# Remodelling an antibody interface with a cytochrome c oxidase assembly factor 6 homolog

The target was the cytochrome c oxidase assembly factor 6 homolog from Bursaphelenchus, or possibly one domain of it: MSSEVPETSLKTNRKECYRARDEYLNCMDENEGDEKKCRALMVQFKSKCPASWVPHFIRKHEFGKYKNKLVEEGVLSADEKYMGTKKV

The starting binder was an antibody Fv of 234 residues: VH: QVQLVESGGGVVQPGRSLRLSCAASGFTFDDYDMHWVRQAPGKGLEWVALIMADFGVKYYADSVKGRFTISRDNSKNTVYLQVNTLRAEDTALYYCARELYGSSGVTTDAMEYWGQGTLVTVSS VL: QSVLTQPPSVSAAPGQMVTISCSGSSSNLGDDDFSWYQHLPGTAPKLLIYDNNKRPSGIPDRFSGSKSGTSVTLGITGLQTGDEADYYCGTWDDSKDTLVFGGGTKLTVL

All structures and effects on binding described here were inferred by computation, and none was observed experimentally. Antibody residues carry the prefix H: or L: for the heavy or light chain and are numbered sequentially along each chain. Residues without a prefix belong to the target.

In the starting model, the site comprised two helical stretches and the C-terminal tail. On the first stretch, Arg14 formed salt bridges with H:Asp33 and H:Asp109, Lys15 paired with L:Asp33, and CDR-H3 lay along Tyr18, Arg21 and Asp22. On the second, CDR-H2 covered Trp53, His56, Phe57 and Lys60. The tail residues Lys86 and Lys87 met CDR-H1, with H:Tyr101 also resting against Lys86. Each round mutated the working design, meaning the best design up to that point, and was judged against it.

## CDR-H2 and the margins of the site

In round 1, under H:D54Y, the predicted affinity moved downward. H:Asp54 had formed a hydrogen bond to His56 and a salt bridge with Lys60 while lying against Phe57. The tyrosine could not be placed reliably, so its contacts are unknown, but removing a carboxylate beside Lys60 is a plausible cost. The aspartate was retained.

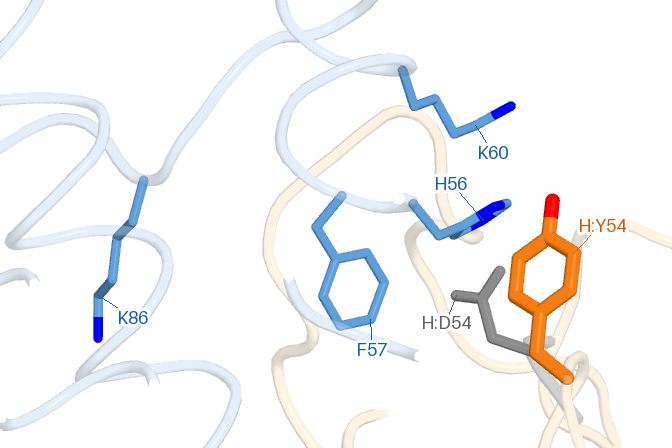
H:D54Y near His56, Phe57, Lys60 and Lys86, with the old side chain in gray, the new one in orange and target residues in blue. Dashes in these pictures mark polar contacts in a single prediction; the text follows the consensus of the predictions, so the two can differ.

The L:D94S change in round 2 was roughly neutral for modelled binding. L:Asp94, in CDR-L3, had no persistent partner, and the serine only grazed Asn13. The hydrogen bond from H:Asp33 to Tyr18 disappeared without an evident penalty, and the starting sequence remained the working design.

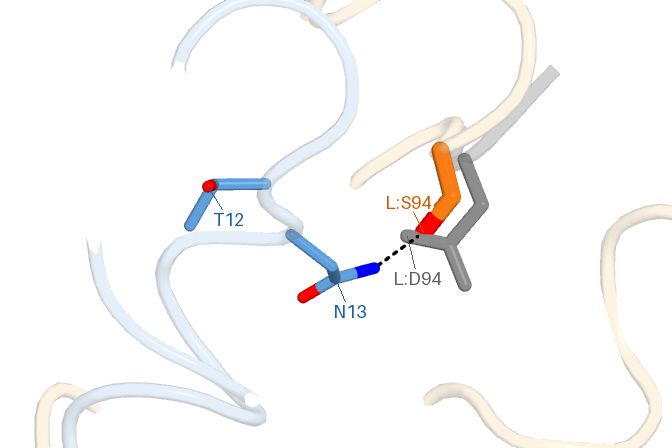
L:D94S beside Thr12 and Asn13.

With H:V106S applied in round 3, binding was predicted to be enhanced. The CDR-H3 valine had rested against Asp22, whereas the serine made only glancing contact with Arg21 and Gly84. The antibody repositioned, bringing H:Tyr101 against Met83 and both L:Asp33 and L:Asp51 into salt bridges with Lys86. In exchange, H:Asp31 lost its bridge to Lys60, and H:Asp33 its bonds to Arg14 and Tyr18. A small polar residue may have suited these charged surroundings better than valine and allowed closer engagement of the tail. The mutation was carried forward.

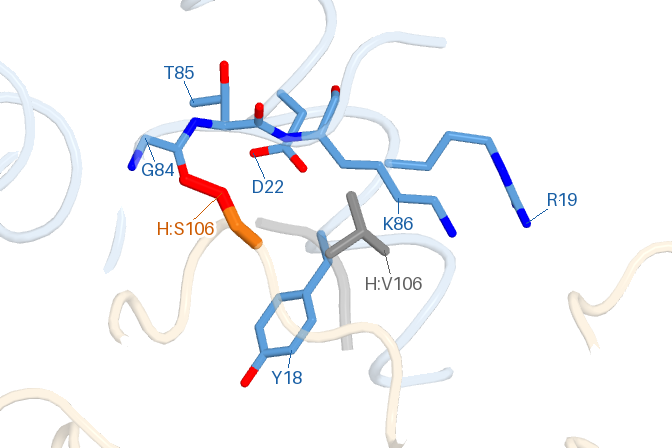
H:V106S with Tyr18, Arg19, Asp22 and the tail residues Gly84 to Lys86.

The H:K58S variant of round 4 showed improved binding in the calculations. The CDR-H2 lysine had made no lasting contact, and the serine merely brushed Glu4, so direct contacts explain little. As the complex adjusted, the salt bridges from H:Asp31 to Lys60 and from H:Asp33 to Arg14 returned, and the H:Asp30 backbone gained a hydrogen bond to Lys60. Shedding a positive charge may have eased the approach to this basic site. H:Ser58 joined the working design.

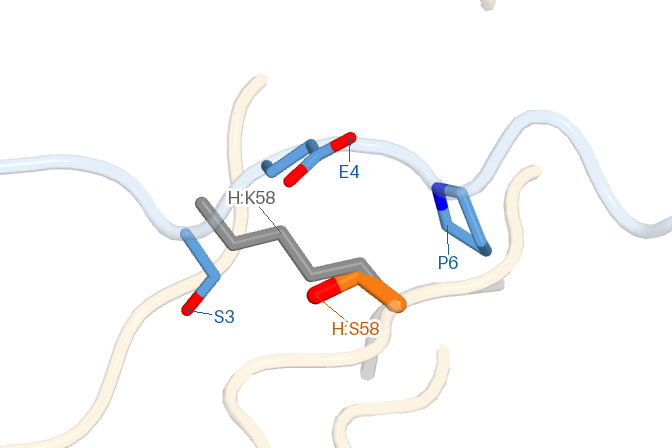
H:K58S near Ser3, Glu4 and Pro6.

## CDR-H2 and CDR-H3 along the helices

Under H:D54E, in round 5, the computed affinity fell. Glutamate reproduced the aspartate's contacts with His56 and Lys60, but the antibody moved. Although L:Asp32 gained a salt bridge with Arg19, hydrogen bonds were lost from H:Asp30 to Lys60, H:Ser103 to Arg21 and H:Thr107 to Lys86. The extra methylene may have fitted poorly despite the conserved charge, and the mutation was dropped.

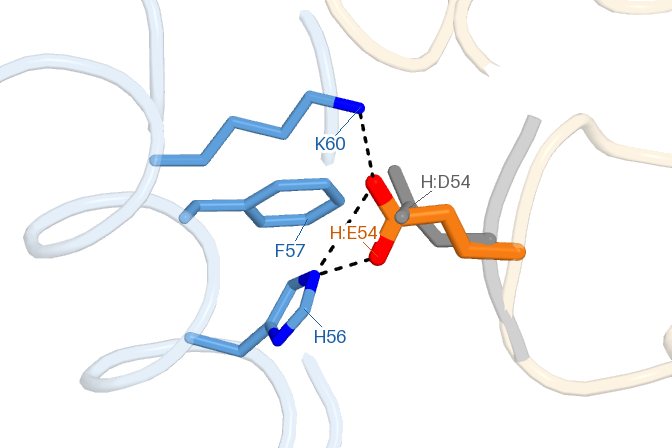
H:D54E alongside His56, Phe57 and Lys60.

The H:G105R change in round 6 hurt predicted binding. The glycine backbone in CDR-H3 had formed a hydrogen bond to Arg21, which the arginine gave up to lie against Met83. In the altered pose, H:Tyr101 left Lys86 and L:Asp94 approached the like-charged Glu16, although the light chain gained bonds to Asn13 and Arg19. A bulky side chain probably prevented the loop from sitting close to Arg21. Glycine was kept.

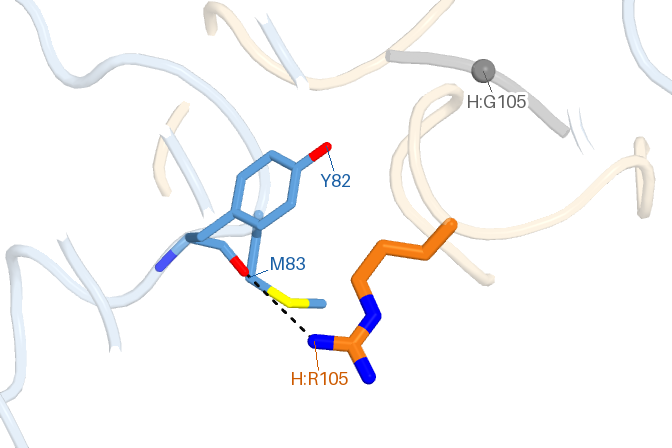
H:G105R near Tyr82 and Met83, with the previous binder superimposed on the new pose.

With H:G102A applied in round 7, modelled binding was reduced. The glycine had skimmed Met83 and Gly84, and the alanine skimmed only Met83. The antibody nevertheless shifted, losing the bonds from H:Asp30 and H:Asp31 to Lys60 and from H:Asp33 to Tyr18. This part of CDR-H3 may depend on the conformational freedom of glycine, and the working design was left unchanged.

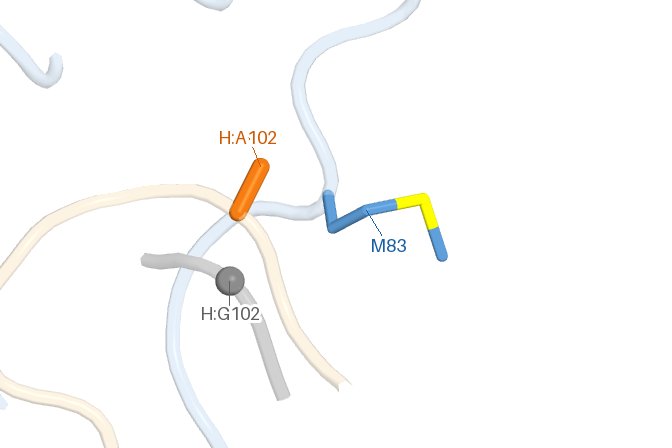
H:G102A next to Met83.

The H:F55I variant of round 8 showed greatly reduced binding in the prediction. Isoleucine touched the same residues as phenylalanine, namely Trp53, His56 and Phe57, but a branched aliphatic group presumably matched this aromatic patch less well than a broad, flat ring. The accompanying movement separated H:Met52 from Arg14 and broke the hydrogen bonds from H:Asp30 to Lys60 and H:Asp33 to Tyr18. Phenylalanine stayed.

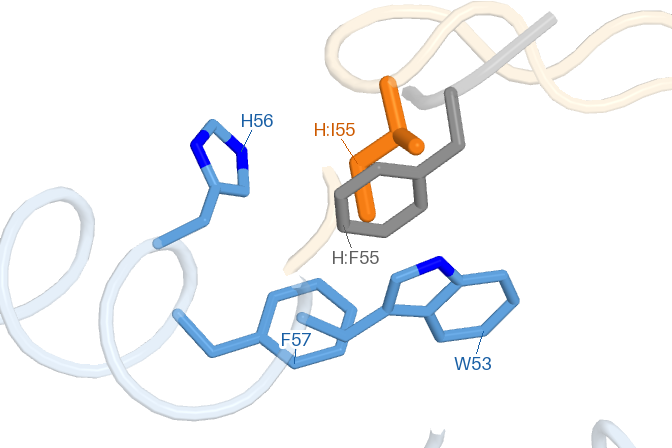
H:F55I against Trp53, His56 and Phe57.

In round 9, under H:G105F, the expected affinity declined. The backbone hydrogen bond to Arg21 was again lost, and the new ring settled against Gly84 and Thr85. CDR-H3 found new contacts with Tyr18 and Asp22, but H:Ser104 parted from Phe57. Since a neutral residue fared poorly as arginine had, bulk or lost flexibility seems a likelier cause than charge. The variant was set aside.

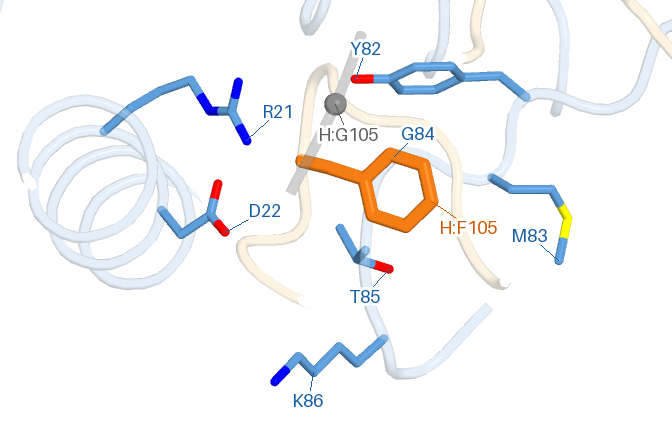
H:G105F with Arg21, Asp22 and Tyr82 to Lys86, the previous binder being overlaid on the new pose.

## CDR-H3 and CDR-L3

The H:S103V/L:D94E change in round 10 helped predicted binding. H:Ser103 had formed hydrogen bonds to Arg21 and the Gly84 backbone. Valine instead nestled among Arg21, Leu25, Gly84 and Thr85, placing a nonpolar group between helix and tail. Where L:Asp94 had only grazed Asn13, the longer glutamate lay against Lys15 and reached a salt bridge with Arg19, albeit near the like-charged Glu16. These gains apparently outweighed losses that included the bridge from L:Asp32 to Lys15. The round did not separate the two mutations, and both entered the working design.

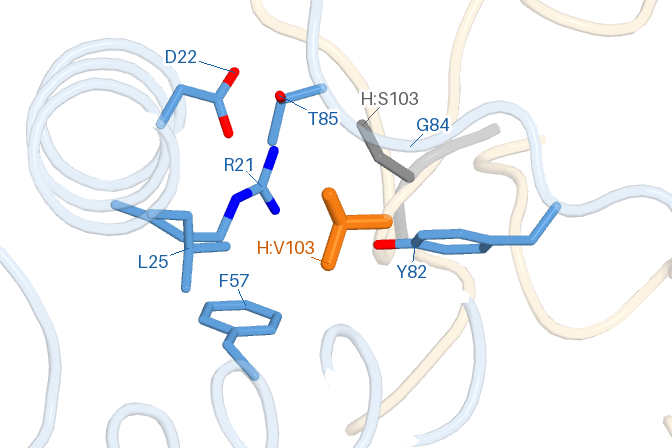
H:S103V among Arg21, Leu25, Gly84, Thr85 and neighbouring target residues.

With H:G105Y/L:E94R applied in round 11, computed binding was sharply reduced. Tyrosine exchanged the backbone bond to Arg21 for contact with Met83 and Lys86, while arginine paired with Glu16 at the expense of the contacts with Lys15 and Arg19. H:Val103 gained a backbone bond to Arg21 but lost its close fit against Arg21 and Gly84, and H:Val57 left Trp53. The result agreed with the earlier bulky substitutions of H:Gly105, although the share due to the charge reversal is unknown. Neither mutation was kept.

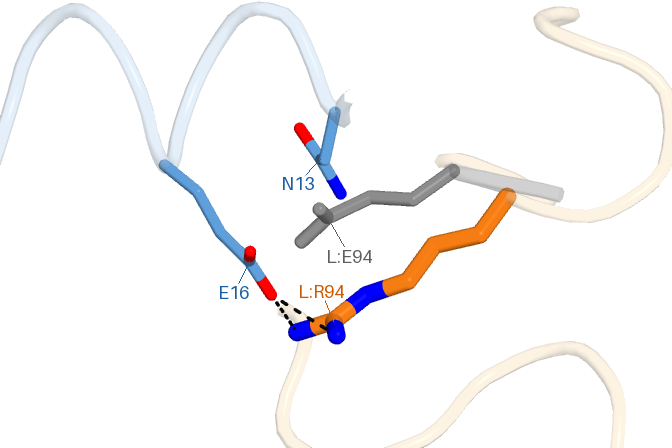
L:E94R beside Asn13 and Glu16, with the previous binder superimposed on the new pose.

## Contacts around Lys86 and Lys60

Under H:Y101K, in round 12, the modelled affinity moved downward. The CDR-H3 tyrosine had lain along Lys86, whereas the lysine scarcely reached Gly84, and H:Val103 was displaced from Arg21, Gly84 and Thr85. An aromatic ring can support the aliphatic stem of a lysine, while another positive charge would probably be repelled. Tyrosine was retained.

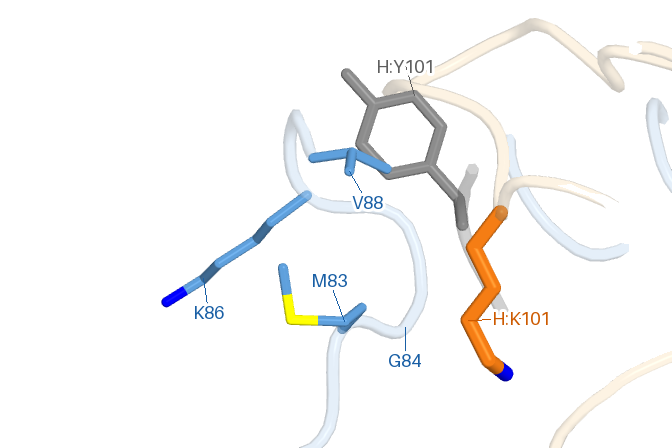
H:Y101K near Met83, Gly84, Lys86 and Val88.

The H:D54E/H:Y101K change in round 13 severely hurt predicted binding. Glutamate preserved the bonds to His56 and Lys60, but H:Lys101 found no stable partner to replace Lys86. The shifted complex lost the hydrogen bonds from H:Asp30 to Lys60 and H:Asp33 to Tyr18, as well as the contact of H:Val103 with Arg21. The decline exceeded that of H:Y101K alone, suggesting that the glutamate added its own cost. The pair was discarded.

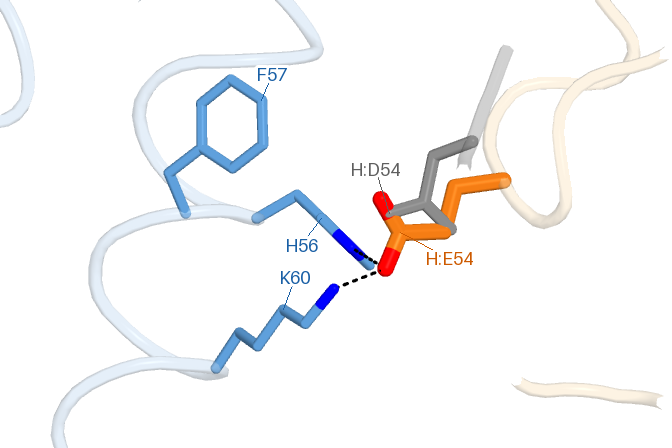
H:D54E in the double mutant, with His56, Phe57 and Lys60.

With H:D54E applied alone in round 14, binding was again predicted to be reduced. The interactions with His56 and Lys60 persisted, so the contacts do not account for the result. Its recurrence in a second background nonetheless supported a preference for the shorter aspartate, which stayed in place.

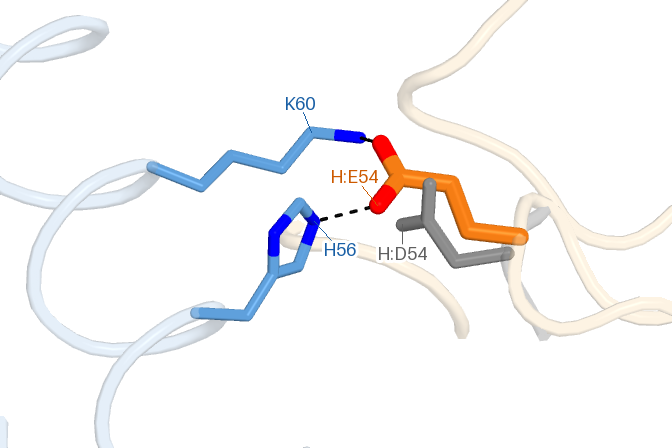
H:D54E beside His56 and Lys60.

The H:Y101K/H:V103S variant of round 15 showed much weaker computed binding. The tyrosine had contacted Lys86 and the valine had bridged helix and tail, but neither replacement held a consistent contact. H:Ser104 also lost Tyr18, Arg21 and Phe57 as the antibody moved and formed new bonds to Lys81. Comparison with H:Y101K alone suggested that H:Val103 contributed in its own right, at least in this background. Neither mutation was adopted.

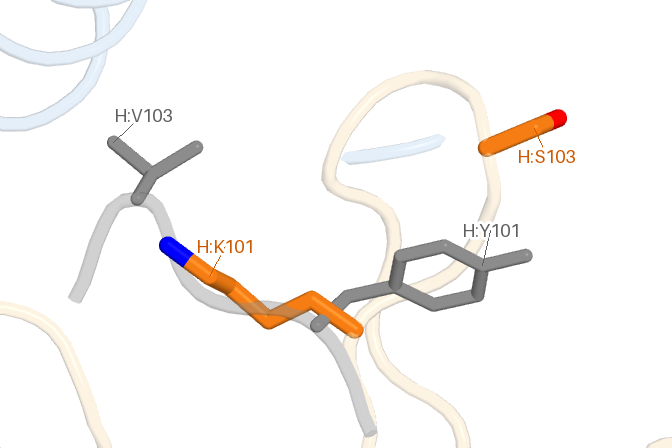
H:Y101K/H:V103S with the previous binder overlaid on the new pose and no target residue near enough to be drawn.

## The interface as a whole

The best design overall came from round 10 and carried H:K58S/H:S103V/H:V106S/L:D94E. It was predicted to bind far better than the starting antibody, and its interface was modelled with moderate confidence.

Its sequence was: VH: QVQLVESGGGVVQPGRSLRLSCAASGFTFDDYDMHWVRQAPGKGLEWVALIMADFGVSYYADSVKGRFTISRDNSKNTVYLQVNTLRAEDTALYYCARELYGVSGSTTDAMEYWGQGTLVTVSS VL: QSVLTQPPSVSAAPGQMVTISCSGSSSNLGDDDFSWYQHLPGTAPKLLIYDNNKRPSGIPDRFSGSKSGTSVTLGITGLQTGDEADYYCGTWDESKDTLVFGGGTKLTVL

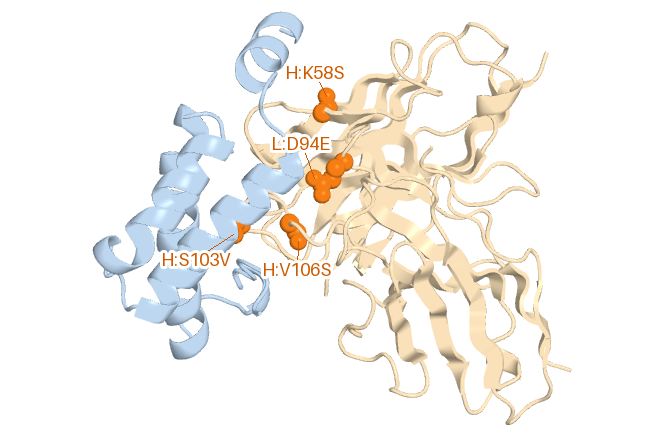
The final complex, with the target in pale blue, the binder in pale orange and side chains that differ from the start as orange spheres.

The predictions favor a binder that meets this basic site with well-placed acids. In the final model, H:Asp33, H:Glu99 and H:Asp109 surrounded Arg14, H:Asp31 and H:Asp54 held Lys60, L:Asp51 paired with Lys86, and L:Glu94 reached Arg19. They also favor aromatic rings at H:Phe55, against Trp53, His56 and Phe57, and at H:Tyr101, against Lys86. The middle of CDR-H3 appears best kept compact, with H:Gly102, a nonpolar H:Val103, H:Gly105 and a small polar H:Ser106, while H:Ser58 is preferred to lysine at the margin.

By the same predictions, the changes to avoid are glutamate or tyrosine for H:Asp54, isoleucine for H:Phe55, lysine for H:Tyr101, even a methyl group at H:Gly102, and bulky residues at H:Gly105. A replacement that keeps the same target partners can still weaken modelled binding, so side-chain length and shape deserve as much attention as charge.